Side-chain substitutions in a minibinder against a plasmid stabilization protein

The starting design is a helical minibinder of 79 residues that lies against a mostly helical face of its target, a bacterial plasmid stabilization protein. All structures and binding effects described here are computed, and none has been measured.

Target sequence: MSKLIPSKKFLEDIEVFRTNQVLRKKIANALNLLEKNPLHPGLNLERIVNDPTAWSVRVDRRYRISFDLANILPSGSPDWSADVLLLRVLDHDDLYKHPR

Starting design: NENLNPEDEEDLEELEELRRRMSPEEAANYDFNVRFLDLAADPPPDRAAARRAYERAKAGAATPEQASTYQFLIDWFDQ

Predicted starting complex, target first:
Amino acid sequence: MSKLIPSKKFLEDIEVFRTNQVLRKKIANALNLLEKNPLHPGLNLERIVNDPTAWSVRVDRRYRISFDLANILPSGSPDWSADVLLLRVLDHDDLYKHPR
Amino acid sequence: NENLNPEDEEDLEELEELRRRMSPEEAANYDFNVRFLDLAADPPPDRAAARRAYERAKAGAATPEQASTYQFLIDWFDQ
Repeated sequence: MSKLIPSKKFLEDIEVFRTNQVLRKKIANALNLLEKNPLHPGLNLERIVNDPTAWSVRVDRRYRISFDLANILPSGSPDWSADVLLLRVLDHDDLYKHPR
Repeated sequence: NENLNPEDEEDLEELEELRRRMSPEEAANYDFNVRFLDLAADPPPDRAAARRAYERAKAGAATPEQASTYQFLIDWFDQ
């Protein structure tokens, strides 16, 4: 089970959602799935082409979370059991422009 | 305006159904993540009060992973 490590920018992004408790609960569900398995189908995991290492997962229609993995396997493949560095939580278009 | 957005109301119902079907361990982890995000979204304005709130939450954590996440919040406020 992966440990989630929030970045400073991730925490600042969460402050934007101070008055949106429903969205924070949707984010909490996404975090729950990330801890268990980043490959869970409900997350719709995607590579972020503008960033060499970042991945995107779905919160809802509008919002995404970007993250890095703390480790890469000797084969060069992602280590999906590694700790997850939470980078951003933004609207889809903003996330892909500014994944970190 | 007191009315919830219909989309938000539907999302809340889905989240509540998901939580009811979780195992006790999964539900506890979900509730932890909700609380973590609530504290991160609206931290007490006084740094000492915020730190005490996070330390209290860490002391009540049900798992080592939960305690570790609150420790990251505490460390964040020490920057």

The binder's second helix runs through the middle of the interface. Its Leu37 nestles among target Ile14, Arg24, Ile27, Ala28 and Leu31, with binder Phe36 and Ala41 covering neighboring surface. Binder Asn33 hydrogen-bonds to target Glu35, while binder Asp38 and Asp42 form salt bridges with target Arg24 and Arg18. The first helix rests on target Val22, Lys25 and Lys26, and the fourth brings Phe72 and Trp76 against the target's stretch from Ile5 to Lys8. Each step modifies the best design so far and is compared with it.

The first step, Asp11Gln, leaves predicted affinity about the same. The aspartate, in the first helix, forms a salt bridge with target Lys26. Neutral glutamine hydrogen-bonds to that lysine instead and reaches target Val22, which may make up for the missing charge. The starting design is retained.

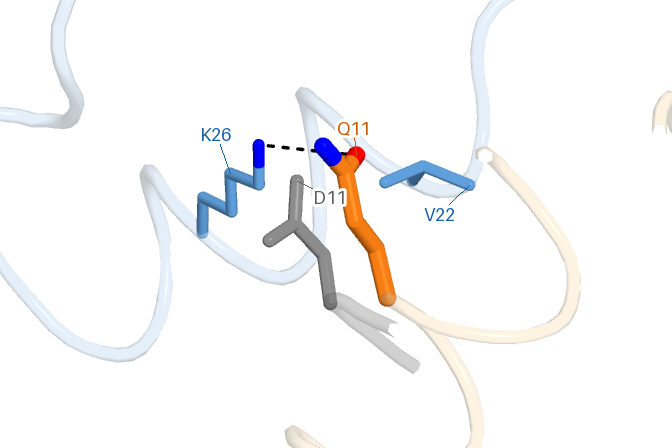
Asp11Gln beside target Val22 and Lys26, with the old side chain in gray, the new one in orange and target residues in blue. In every panel, a dashed line is a polar contact in that particular model; only those that persist from model to model count as bonds in the text.

Asp11Ile also makes little difference to predicted binding. Isoleucine lies against target Val22 and Lys26 but offers no polar group, and binder Leu15 loses touch with that lysine. Since acidic, neutral polar and hydrophobic side chains fare alike, the salt bridge appears dispensable. Asp11 stays.

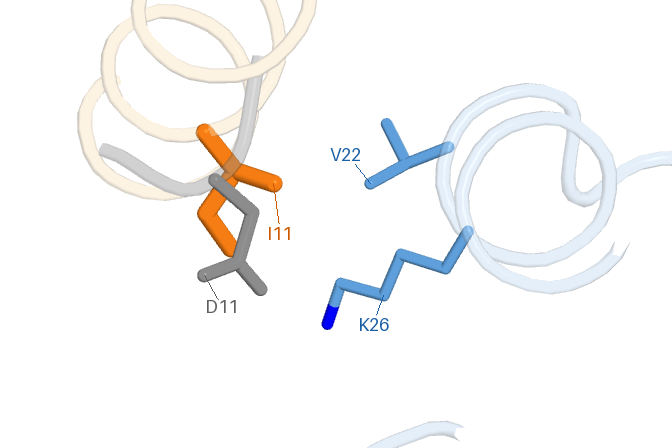
Asp11Ile with target Val22 and Lys26.

Glu26Ala is expected neither to help nor to hurt. This second-helix glutamate pairs with target Lys36, whereas alanine only grazes target Asn32. Charged groups give up favorable interactions with water when they pair, which may explain why the bridge is worth so little. The substitution is not kept.

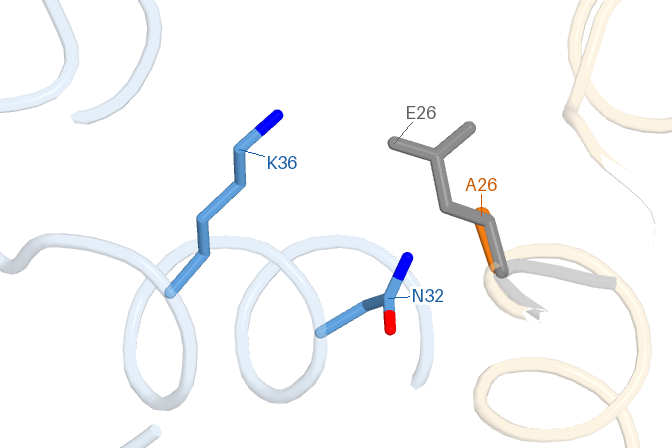
Glu26Ala with target Asn32 and Lys36.

With Gln79Arg, predicted affinity is essentially unchanged. At the binder's C-terminus, neither side chain makes lasting contact with the target, so the added charge has no evident partner. Gln79 remains.

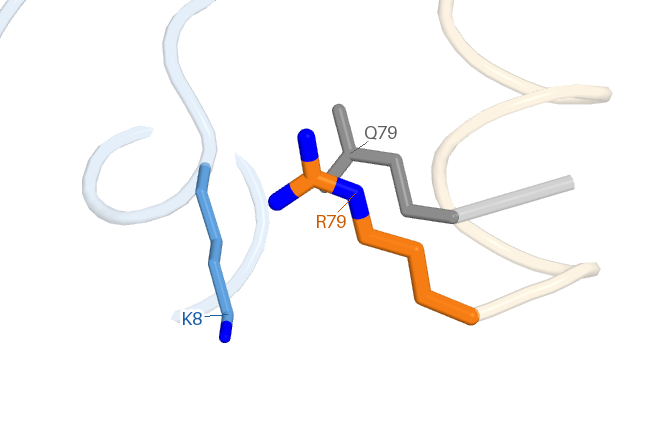
Gln79Arg, shown with target Lys8.

The next step combines Asn29His and Phe36Leu in the second helix, and the variant is about as likely to bind, by the model. Histidine trades hydrogen bonds with target Asn32 and Glu35 for contact with target Met1. Leucine loses the phenylalanine's hold on target Pro6 and Leu11, and binder Ala41 parts from target Ile14. The contacts do not explain why these losses are tolerated. Neither substitution is adopted.

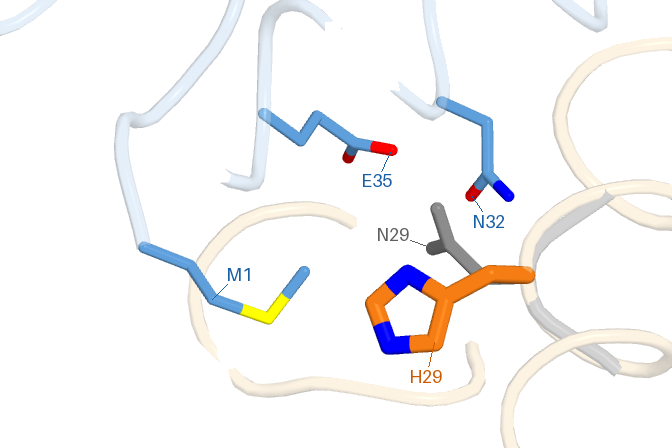
Asn29His with target Met1, Asn32 and Glu35.

Tyr30Asp and Trp76Arg together are predicted to improve binding. In the second helix, a tyrosine lying on target Ala28 and Asn29 gives way to an aspartate that hydrogen-bonds to target Asn32. Binder Asn33 also gains a bond to that residue, while binder Asn29 loses one. In the fourth helix, arginine exchanges the tryptophan's contact with target Lys8 for packing against target Leu11 and a salt bridge with target Glu15, partners suited to its hydrocarbon stem and charged tip. Either substitution could account for the gain, and both are carried forward.

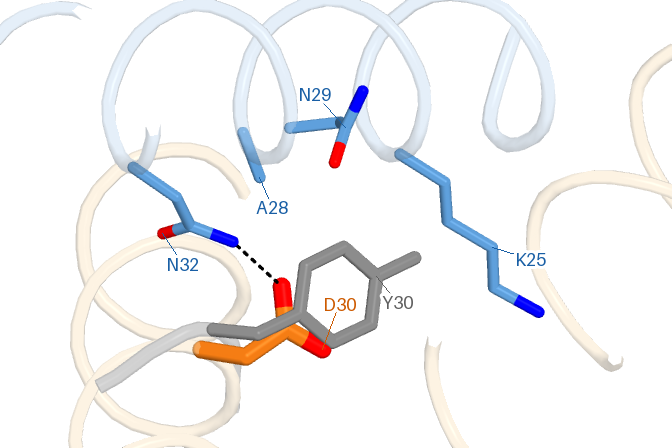
Tyr30Asp with target Lys25, Ala28, Asn29 and Asn32.

When Asn33Gln is paired with Leu37Tyr, predicted affinity falls sharply. Glutamine keeps contact with target Ala28 but loses the hydrogen bonds to target Asn32 and Glu35. Tyrosine reaches target Phe10 while giving up the leucine's contacts with target Arg24, Ile27 and Ala28. The whole binder shifts, and its Glu26 and Asp30 lose their polar links to the target. A bulky ring may fit poorly where leucine sat, although the two effects cannot be separated. Both substitutions are dropped.

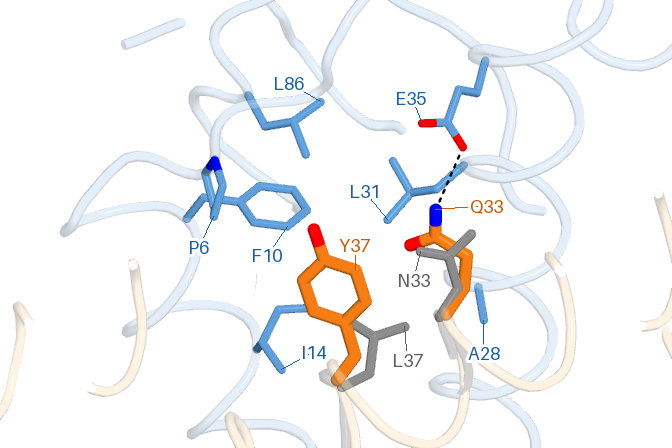
Leu37Tyr and Asn33Gln with target residues including Phe10, Ile14, Ala28, Leu31 and Glu35.

Asp8Met with Ser68Gln is expected to hurt. In the best design so far, first-helix Asp8 touches target Val22 and pairs with target Lys26, while methionine merely brushes the valine. Glutamine, in the fourth helix, gains a hydrogen bond to target Lys3, which serine scarcely reached. Other contacts come and go, with binder Arg76 leaving target Leu11. The losses seem to outweigh the gains, and the pair is set aside.

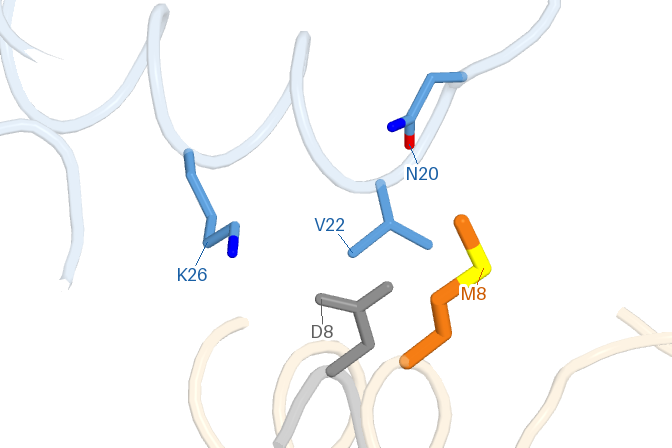
Asp8Met with target Asn20, Val22 and Lys26.

Predicted affinity is lower with Arg76Tyr. Tyrosine covers target Lys8 and Leu11, but the salt bridge to target Glu15 becomes a hydrogen bond, and binder Pro43 loses contact with that glutamate. In this background, the ring's packing apparently fails to repay those changes, so Arg76 stays.

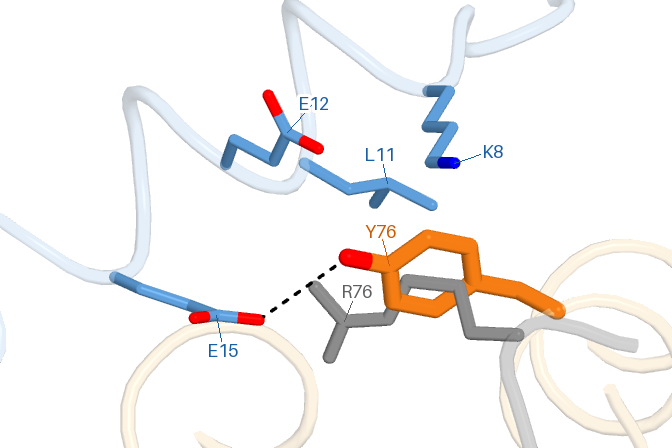
Arg76Tyr with target Lys8, Leu11, Glu12 and Glu15.

Together, Asp8Trp and Phe72Leu are predicted to impair binding severely. Tryptophan still meets target Val22 but cannot form the salt bridge to target Lys26. Phenylalanine spans target Ile5 and Pro6 on a strand, whereas the smaller leucine reaches only the proline. Lost charge pairing, reduced hydrophobic coverage or both may be responsible, and neither substitution is kept.

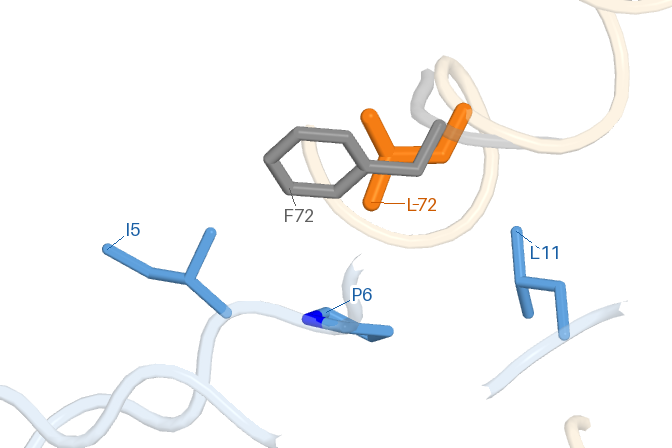
Phe72Leu with target Ile5, Pro6 and Leu11.

Ala41His makes the design far less likely to bind, by the model. The alanine's methyl group tucks against target Ile14 and Arg24, probably leaving too little room for an imidazole ring. The variant cannot be placed reliably on the target, so crowding remains an inference. Ala41 is retained.

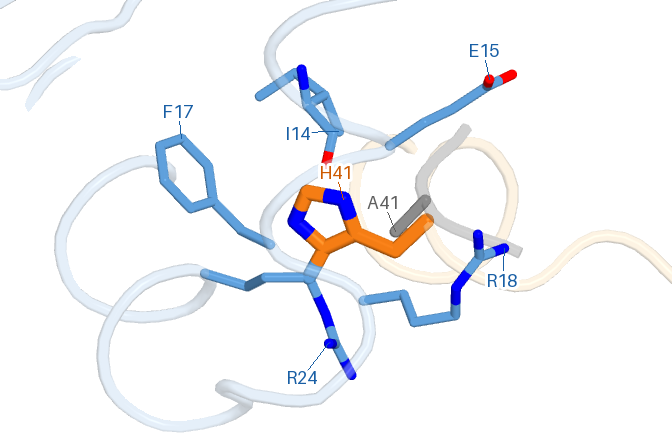
Ala41His with target Ile14, Glu15, Phe17, Arg18 and Arg24.

With Asn33Trp, predicted affinity rises. Asparagine touches target Ala28 and Leu31 and hydrogen-bonds to target Asn32 and Glu35. Tryptophan spreads over all of these and extends to target Leu4, while keeping a hydrogen bond to the glutamate. Its indole offers both a broad nonpolar face and an NH donor, which plausibly suits this mixed surface. Nearby, the hydrogen bonds to target Asn32 now come from binder Glu26 and Asn29, and the one from binder Asp30 disappears. Trp33 joins the best design so far.

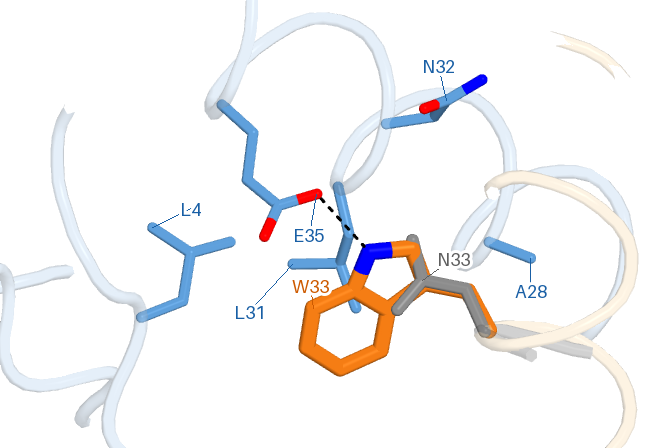
Asn33Trp with target Leu4, Ala28, Leu31, Asn32 and Glu35.

Leu12Met has no clear effect on predicted affinity. The first-helix leucine rests on target Val22, and the longer methionine also reaches target Lys25. Contact between two flexible side chains may add little, and Leu12 stays.

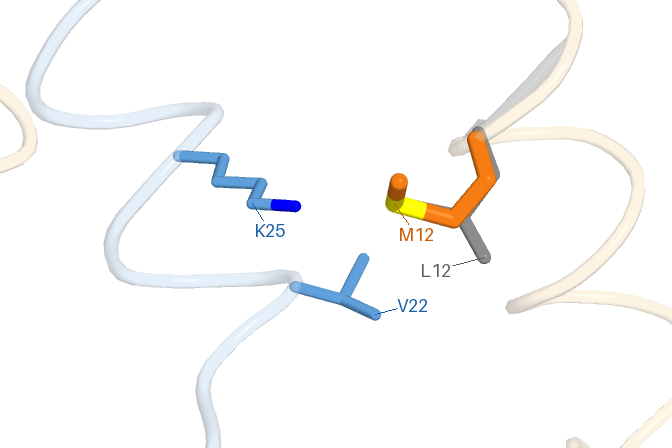
Leu12Met with target Val22 and Lys25.

The next step makes Arg76Tyr in the design containing Trp33, and it is expected to help. Tyrosine again replaces the salt bridge to target Glu15 with a hydrogen bond, but now lies along target Lys8, Leu11, Glu12 and Glu15. Binder Thr69 also meets target Pro6, and binder Asp42 gains a salt bridge with target Arg18. The same substitution lowered predicted affinity earlier, and the backgrounds differ only at binder position 33. Trp33 may therefore seat the binder so that the ring packs more fully. Tyr76 is carried forward.

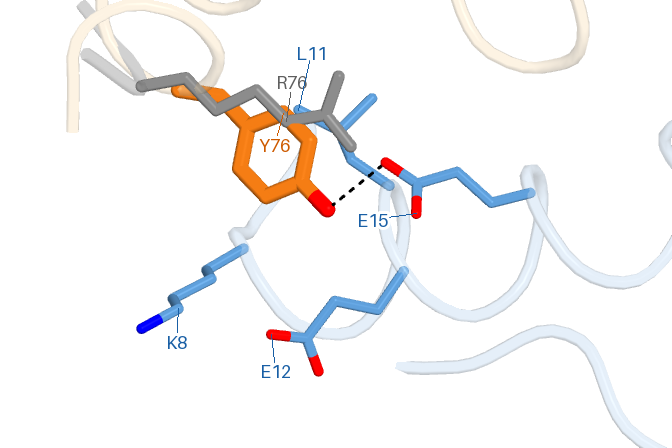
Arg76Tyr with target Lys8, Leu11, Glu12 and Glu15.

Predicted affinity is much lower with Phe36Leu alone. The phenyl ring covers target Pro6 and Leu11, while leucine finds no stable partner, and neighboring binder Leu37 loses target Arg24 and Leu31. The ring seems to support the central packing in this design. The substitution was tolerated alongside Asn29His in the starting design, so its cost appears to depend on the surrounding sequence. Phe36 remains.

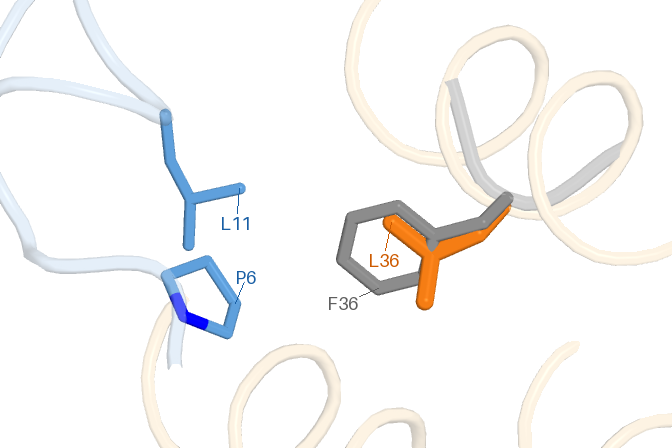
Phe36Leu with target Pro6 and Leu11.

Asp11Ser combined with Asp38Pro is expected to hurt greatly. The two aspartates pair with target Lys26 and Arg24, respectively, and the variant has no dependable predicted placement. Binder position 11 accepted other residues earlier, so suspicion falls on the proline, which lacks a backbone NH and could distort the second helix. This step does not isolate its effect, and both substitutions are discarded.

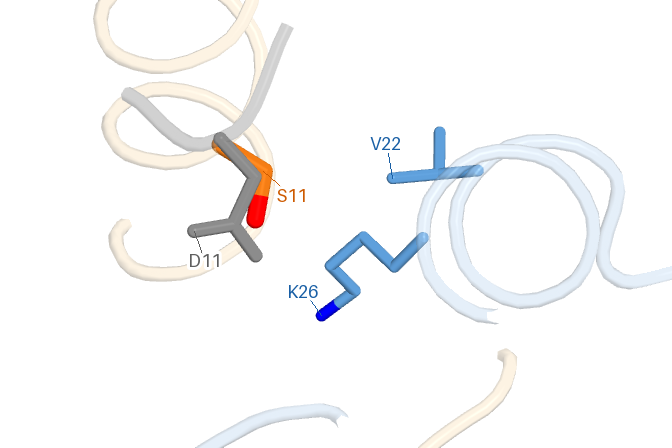
Asp11Ser with target Val22 and Lys26, with the variant laid onto the earlier design's pose.

Trp33Tyr and Asp42His are together predicted to impair binding. Tyrosine preserves the hydrogen bond to target Glu35 and most of the packing, but falls short of target Leu4. In the loop after the second helix, histidine replaces the salt bridge to target Arg18 with a hydrogen bond to its backbone. Binder Thr69 also leaves target Pro6. The smaller ring and the lost charge could each contribute, and Trp33 and Asp42 stay.

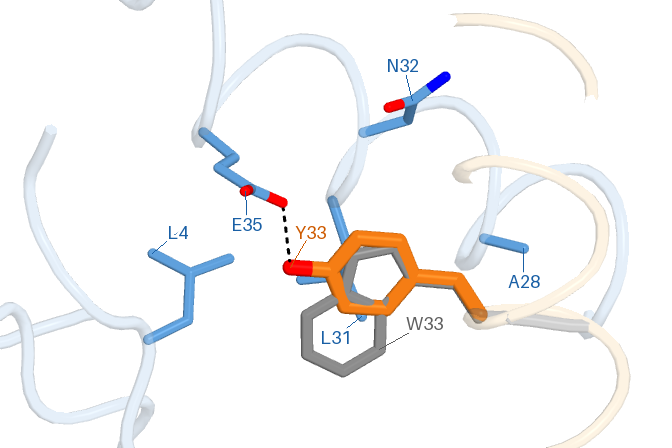
Trp33Tyr with target Leu4, Ala28, Leu31, Asn32 and Glu35.

Leu12Gln with Leu73Thr leaves predicted affinity roughly level. Glutamine maintains the contact with target Val22, while threonine, in the fourth helix, only skims target Leu11, where leucine had packed. Binder Tyr76 gains contact with target Ser7 and a hydrogen bond to the backbone of target Pro6, perhaps offsetting packing lost by binder Leu15, Leu37 and Ala41. The best design so far is unchanged.

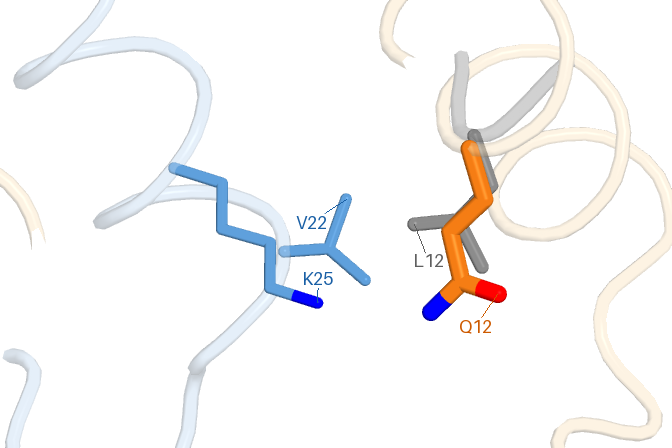
Leu12Gln with target Val22 and Lys25.

Leu12Glu with Asp30Tyr gives a design about as likely to bind, by the model. Glutamate still touches target Val22 and adds a salt bridge with target Lys25. Binder Asp30 makes only glancing contacts in this background, and the restored tyrosine settles on target Ala28 and Asn29. The aspartate may thus be dispensable here, though the two substitutions could offset each other. Neither is adopted.

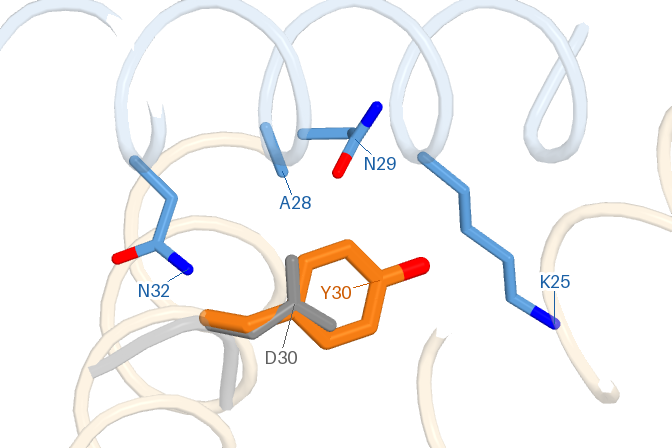
Asp30Tyr with target Lys25, Ala28, Asn29 and Asn32.

The best design overall differs from the start by Tyr30Asp, Asn33Trp and Trp76Tyr. Its predicted affinity is far higher, and its interface is modelled with confidence.

Final design: NENLNPEDEEDLEELEELRRRMSPEEAANDDFWVRFLDLAADPPPDRAAARRAYERAKAGAATPEQASTYQFLIDYFDQ

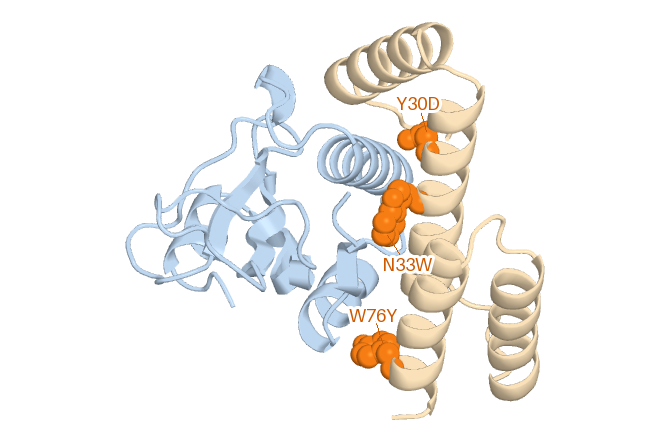
The final complex, with the target in pale blue, the binder in pale orange and side chains that differ from the start as orange spheres.

Against this target, the predictions favor a closely fitted, largely hydrophobic second helix. Binder position 33 does best with tryptophan, which reaches target Leu4 while hydrogen-bonding to target Glu35. Beside it, the favored pattern is phenylalanine at 36, leucine at 37 and a small alanine at 41. In the fourth helix, tyrosine at 76 is preferred to arginine once Trp33 is present, and Phe72 covers target Ile5 and Pro6. Acidic residues at binder positions 8, 38 and 42 complement the target's basic side chains, although the case for keeping them, as for Leu37 and Phe72, rests on paired substitutions.

Binder positions 11, 12, 26 and 79 tolerate the alternatives tried. The predictions argue against bulk at 41 and probably at 37, against smaller side chains in place of the final design's interface aromatics, and probably against proline in the central helix. Because positions 36 and 76 respond differently in different backgrounds, a substitution there is best judged within the design that will carry it.